Q: The target is a DUF739 domain-containing protein: MYQYFHKLRVRFAELEMKQGEVAKRANMAESTLTARMTGRLPWNGDEIARVAKVVDIPTDQIGTFFFEDAPKEYKKKGA

The starting minibinder is: SKLKEVNKYAAEFFEVIRNVEENKGKGKKLLKKIKDFLSKLDKEFGDFIDEILEKIDKGKFDEKYKDKVGNKSNFYFQKLYNKIKEEQ

This is the structural model for those sequences.
């Protein structure tokens, strides 16, 4: 049932890391990481950098993991 | 390739912005390099880089602005990456 970030989810599984462990190591609230992974709210670039380091994503693959399989737009209420 | 450069610049940008106050010279050098890359690809993103450079020069790159930069730069890099990918 994963609509977004399929390659990133596969990467977590390859390292045997649940989202809670990824969030902890990236110094993120687990609820924040969940909002990113479900596509409900956009990533901050700082969060991308932190998560990429935790799961060993090379710099030449940032777009593959974070941009290709991302929502094209986000719903903004209260904007 | 341009796509490879976008990946490289995005990774470098996200890392540099985290610590720009620790090494403003390195940060500004990278941002000017990224702006040159953007000059014919995305004017709006280039204008945003100029805003960042001004904030650094004026000592106004605080945590609130840093958060704004992280949010907007992710959007700009995602847009640029997917545009270039479609053109290949």
């Amino acid at each position: 049932m994963y609509q977004y970030f399929h390659k990133l989810r596969v990467r977590f599984a390859e390292l045997e890391m649940k989202q809670g462990e990824v969030a902890k190591r990236a110094n993120m609230a687990e609820s924040t990481l969940t909002a990113r992974m479900t596509g409900r709210l956009p990533w901050n670039g700082d969060e991308i950098a932190r998560v990429a380091k935790v799961v060993d994503i090379p710099t030449d693959q940032i777009g593959t993991f974070f941009f290709e399989d991302a929502p094209k737009e986000y719903k903004k209420k209260g904007a | 390739s341009k796509l490879k450069e976008v990946n490289k610049y995005a990774a470098e940008f996200f890392e540099v912005i985290r610590n720009v106050e620790e090494n403003k010279g390195k940060g500004k050098k990278l941002l000017k390099k990224i702006k040159d890359f953007l000059s014919k690809l995305d004017k709006e993103f280039g204008d945003f880089i100029d805003e960042i450079l001004e904030k650094i020069d004026k000592g106004k790159f605080d945590e609130k602005y840093k958060d704004k930069v992280g949010n907007k730069s992710n959007f700009y890099f995602q847009k640029l990456y997917n545009k270039i990918k479609e053109e290949q």

A: All structures and binding outcomes here are computed predictions, not measurements.

Q: Does N74W with F77V make this a better binder?

A: No, it is predicted to be far worse. Binder N74, on helix 4, hydrogen-bonds to the backbone of target W43. Tryptophan trades that bond for broad hydrophobic contact, while V77 stays against target F67. Binder F14, R18 and D67 each lose a contact, so the added bulk may shift the fit.

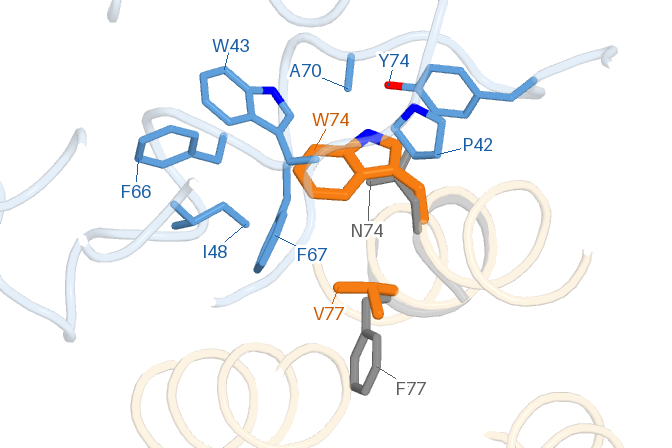
N74W and F77V near target W43 and F67, with the old binder laid onto the new pose (old side chains gray, new orange, target residues blue). Each close-up shows one of several predicted models, with close polar atoms joined by dashes; the text counts only contacts that most of the models share.

Q: In which direction do R18N and G70N push binding?

A: Sharply downward, in the prediction. Binder R18, on helix 1, gives up its salt bridge to target D46. Replacing G70 removes a backbone hydrogen bond with target G45, and binder D67 and N71 lose their bonds to target N44. Either substitution could be responsible.

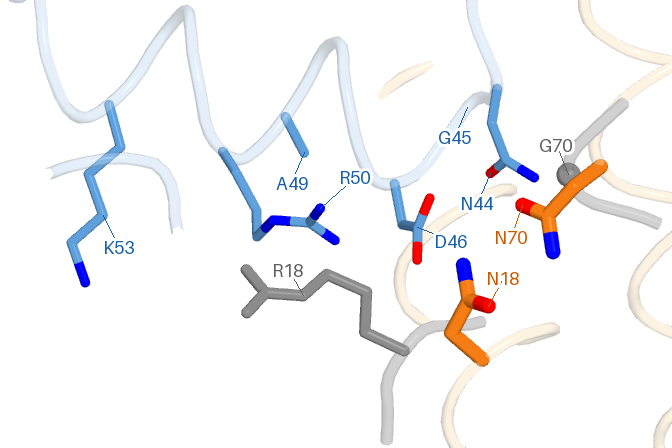
R18N and G70N beside target N44, G45 and D46.

Q: What is your best estimate for D67N with F77Y?

A: They greatly weaken binding, by this estimate. Binder N67 keeps the bonds to target N44, and Y77 reaches target I62 as well as F67. However, binder A10 and F14 lose hydrophobic contacts, which suggests that the extra hydroxyl may crowd its neighbours.

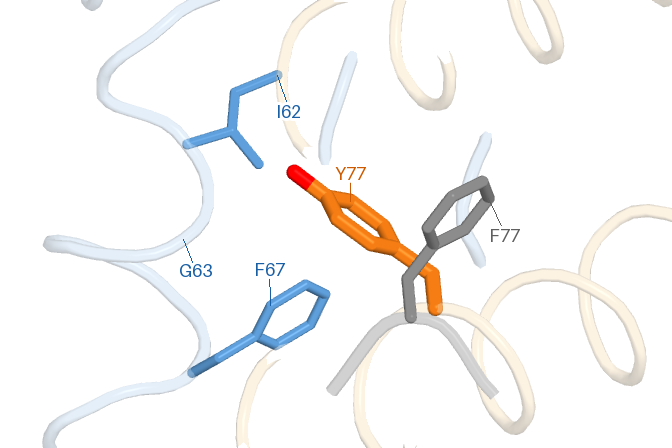
F77Y beside target I62, G63 and F67.

Q: What would you expect from E15D with R18H?

A: Expect weaker binding. The shorter D15 loses the salt bridge to target K53. H18 hydrogen-bonds to target D46 but lacks arginine's salt bridge there and its contact with target R50. Both replacements probably offer too little reach from helix 1.

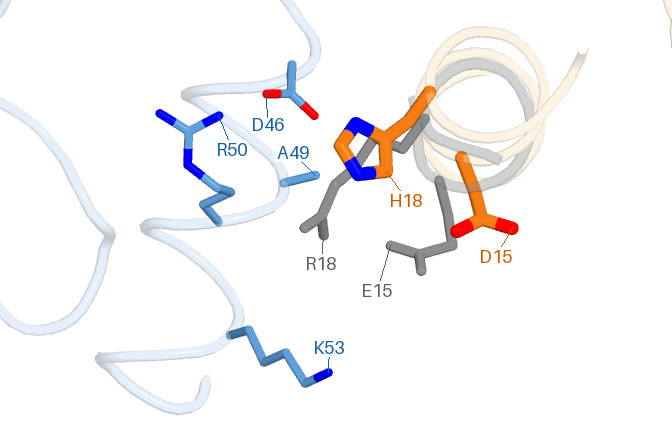
R18H and E15D near target D46, R50 and K53.

Q: Do F14H and D67E improve binding?

A: No, they make predicted binding worse. Binder F14 rests against target G45, I48 and F67, whereas the more polar histidine keeps only G45. E67 retains the backbone bond to target N44 but loses the side-chain one.

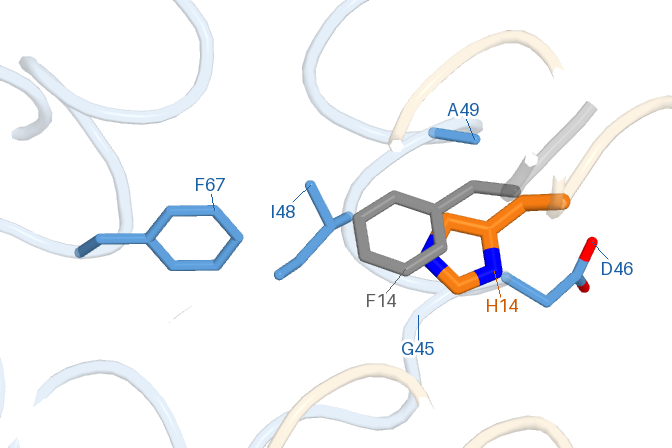
F14H beside target G45, I48 and F67.

Q: Does N74Q with F77Y make a better binder?

A: No, a far worse one, as modelled. Both substitutions enlarge side chains that meet the target, at W43 and F67 respectively. Crowding is plausible, but the binder's placement is too uncertain to show new contacts.

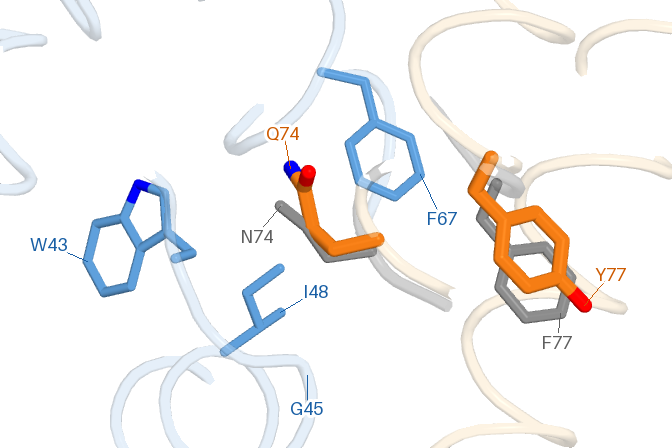
N74Q and F77Y with target W43, I48 and F67.

Q: Which way do F14L and N74G push binding?

A: Far downward, by prediction. The pair removes the binder's ring against target I48 and F67 and its amide bonded to target W43. No reliable complex emerges, and this trial cannot separate the two effects.

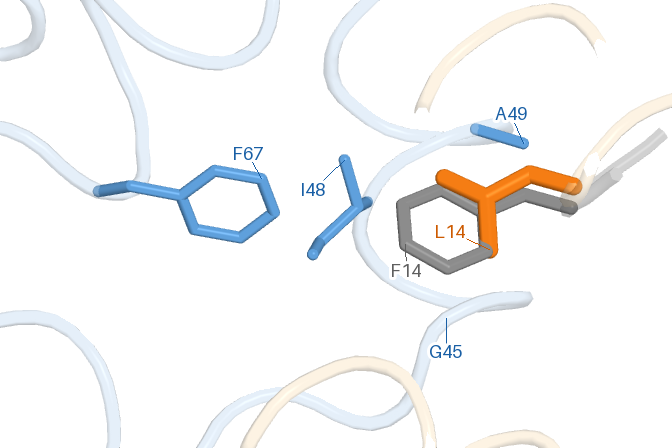
F14L with target G45, I48 and F67.

Q: Would you estimate that N74Q with N82R strengthens, weakens or preserves binding?

A: Weakens it greatly, by this estimate. The binder's two asparagines bond to the target backbone at W43 and F67. Longer side chains may not suit that spacing, though there is no dependable pose to check.

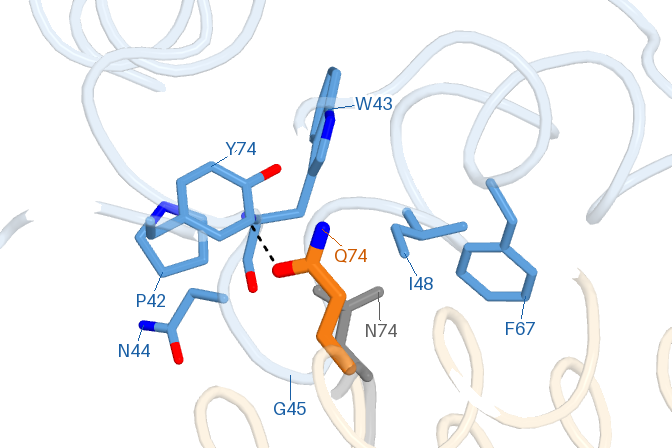
N74Q with target W43, G45 and F67.

Q: What should I expect from R18N with N82Q?

A: Expect much weaker binding. Asparagine cannot reproduce binder R18's salt bridge to target D46, and glutamine lengthens the side chain bonded to target F67's backbone. The resulting arrangement is uncertain, so these are only chemical suspicions.

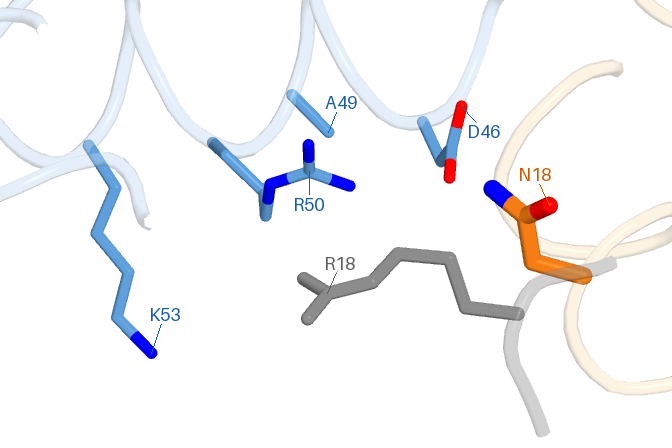
R18N with target D46, R50 and K53.

Q: Do N74G and Y76L improve binding?

A: Yes, in the prediction, and both enter the incumbent. G74 loses the bond to target W43 and only grazes that patch, while position 76 has no steady contact before or after. Binder F75 now meets target Y74, although A10 and F14 leave target F67. Glycine may let helix 4 settle differently, but neither substitution is isolated. The earlier setback with N74G may therefore reflect F14L, or the absence of Y76L.

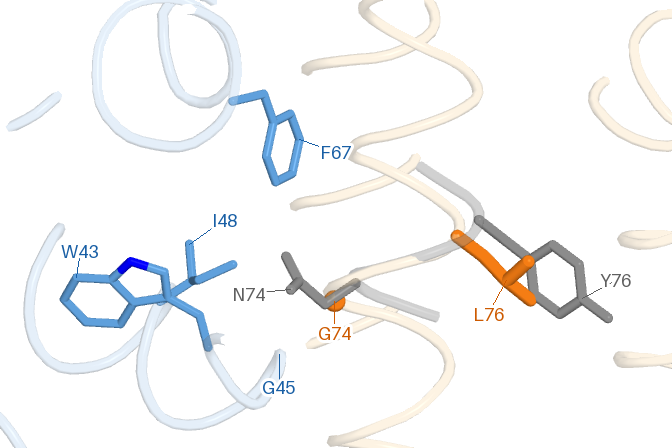
N74G and Y76L with target W43, G45, I48 and F67.

Q: Does F14R with R18Y make the incumbent a better binder?

A: No, it is predicted to be far worse. R14 lies against target D46 instead of G45 and I48, and Y18 loses the salt bridge without finding another steady contact. The backbone bonds to target N44 and G45 also go, suggesting a wider disturbance.

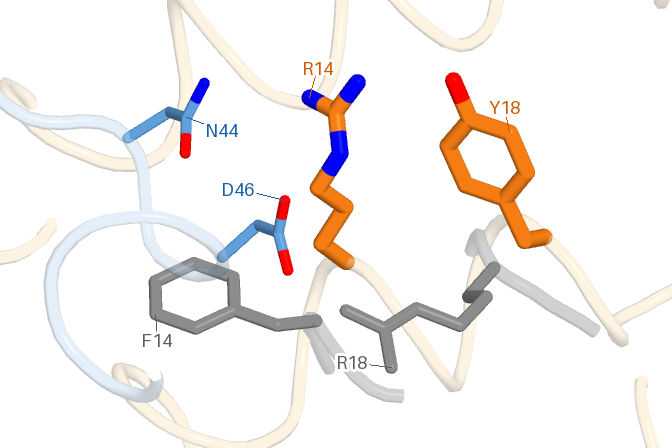
F14R and R18Y near target N44 and D46, with the old binder laid onto the new pose.

Q: In which direction do F77Y and Q78M move binding?

A: Steeply downward, as computed. Y77 again reaches target I62. M78 touches target F67 and Y74 but cannot supply glutamine's hydrogen bond to the backbone of target P71. Binder N82 also loses its bond, and F14 leaves target I48. The added packing apparently does not compensate.

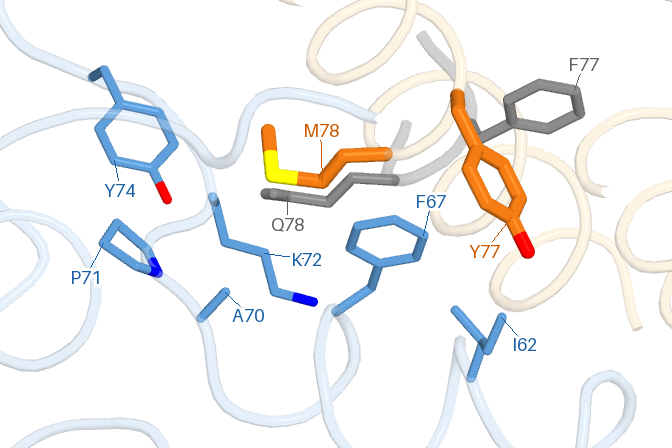
Q78M and F77Y beside target I62, F67, P71 and Y74.

Q: What is your estimate for G70L with Y81K?

A: Much weaker predicted binding, with no trustworthy pose. In the incumbent, G70 bonds backbone to backbone with target G45, where leucine may not fit. Binder Y81 covers target G63, F67 and E68 and hydrogen-bonds to E68, and lysine probably replaces that ring poorly.

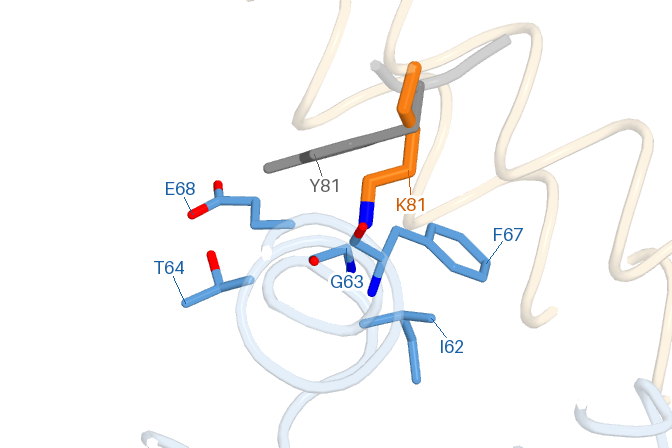
Y81K near target G63, F67 and E68, with the variant laid onto the earlier design's pose.

Q: What would you expect if E15Q and F75L were applied?

A: Expect stronger binding, and both join the incumbent. Binder L75 keeps the contact with target Y74 and adds P42, so branched leucine may fit this hydrophobic spot better than a flat ring. Position 15 has no steady contact at this stage with either residue, though removing its charge could contribute.

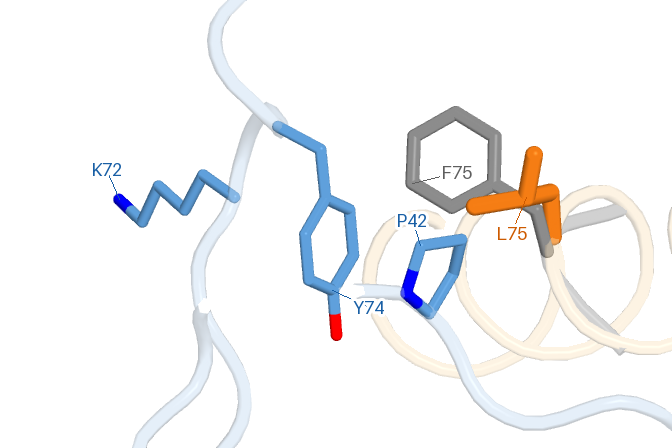
F75L beside target P42, K72 and Y74.

Q: Do F14V and L75F improve binding?

A: No, they make modelled binding far worse. The smaller V14 touches target G45 and A49 but misses I48, and restoring F75 gives up target P42. Both substitutions thus cost a hydrophobic contact.

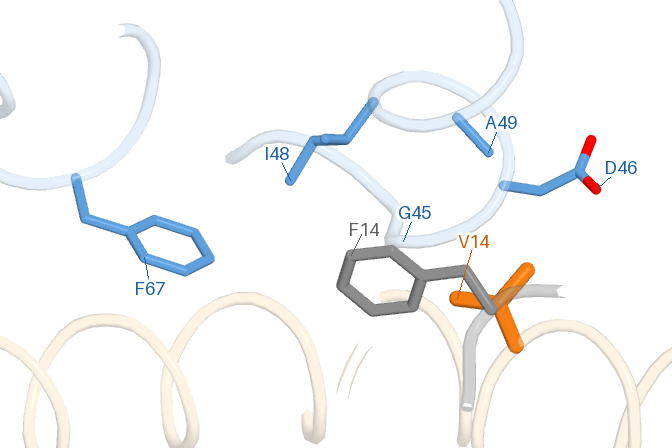
F14V beside target G45, I48 and A49.

Q: Does N71K with F77K make a better binder?

A: No, a far worse one is predicted. Binder N71 hydrogen-bonds to target N44, and F77 sits against target F67. Burying a lysine charge beside that ring is probably costly, but the variant cannot be placed reliably.

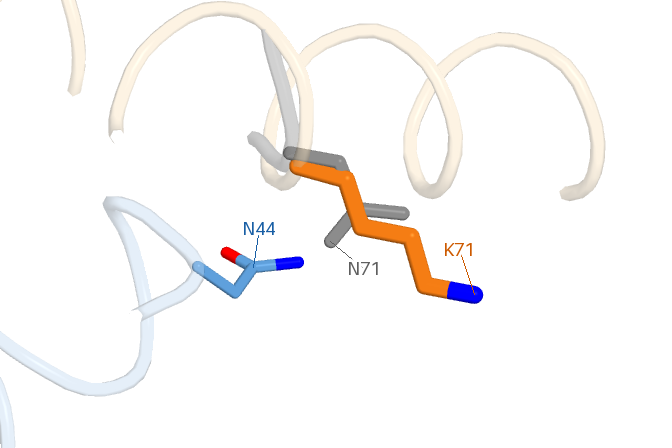
N71K with target N44.

Q: Which way do R18S and Q78R push binding?

A: Far downward, by prediction. S18 offers target D46 a hydrogen bond in place of a salt bridge and no longer reaches R50. R78 loses the bond to target P71 and leans on target Y74, possibly displacing binder L75, which loses that contact.

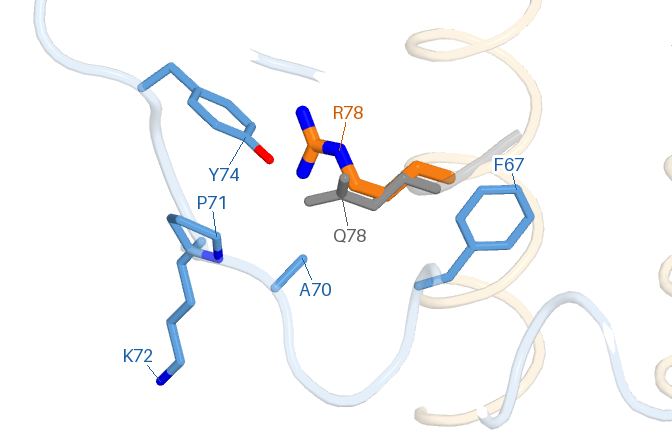
Q78R beside target F67, P71 and Y74.

Q: Would you estimate that D67E with L75I strengthens, weakens or preserves binding?

A: Roughly preserves it, by this estimate, so the incumbent stays. E67 keeps only the backbone bond to target N44, I75 holds target P42 but not Y74, and binder F14 gains target A49. This tolerance hints that F14H is the costlier partner in the earlier D67E trial.

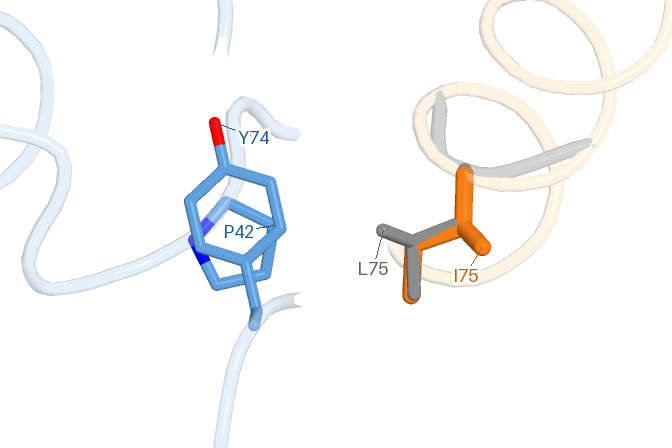
L75I beside target P42 and Y74.

Q: Which design is best overall?

A: The one carrying E15Q, N74G, F75L and Y76L, predicted to be far better than the start, with a confidently modelled interface: SKLKEVNKYAAEFFQVIRNVEENKGKGKKLLKKIKDFLSKLDKEFGDFIDEILEKIDKGKFDEKYKDKVGNKSGLLFQKLYNKIKEEQ

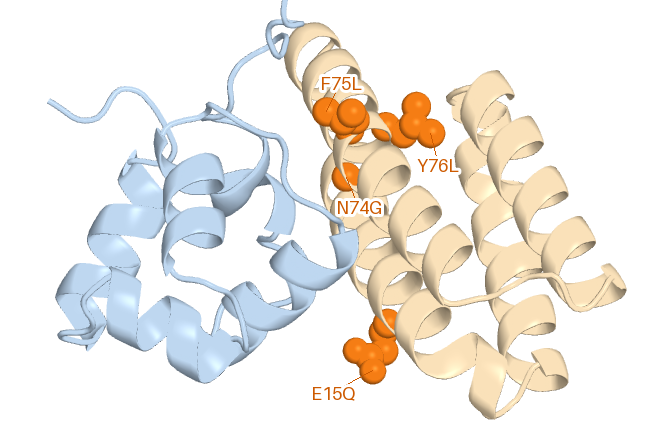
The final complex, with the target pale blue, the binder pale orange and side chains that differ from the start as orange spheres.

Q: What does this target want from a binder?

A: Substitutions come in pairs here, so individual preferences are inferences. On binder helix 1, the predictions favor phenylalanine at 14 against target G45 and I48, and arginine at 18 paired with target D46.

On helix 4, they favor hydrogen bonds from D67, G70 and N71 to target N44 and G45, glycine at 74 together with leucine at 76, and an aliphatic side chain at 75 beside target P42. Binder F77, Q78 and Y81 surround target F67, while Q78 and N82 bond to the target backbone.

They disfavor enlarging binder positions 70 or 74, shortening R18, and replacing F14, F77 or Q78, even when the replacement touches more of the target.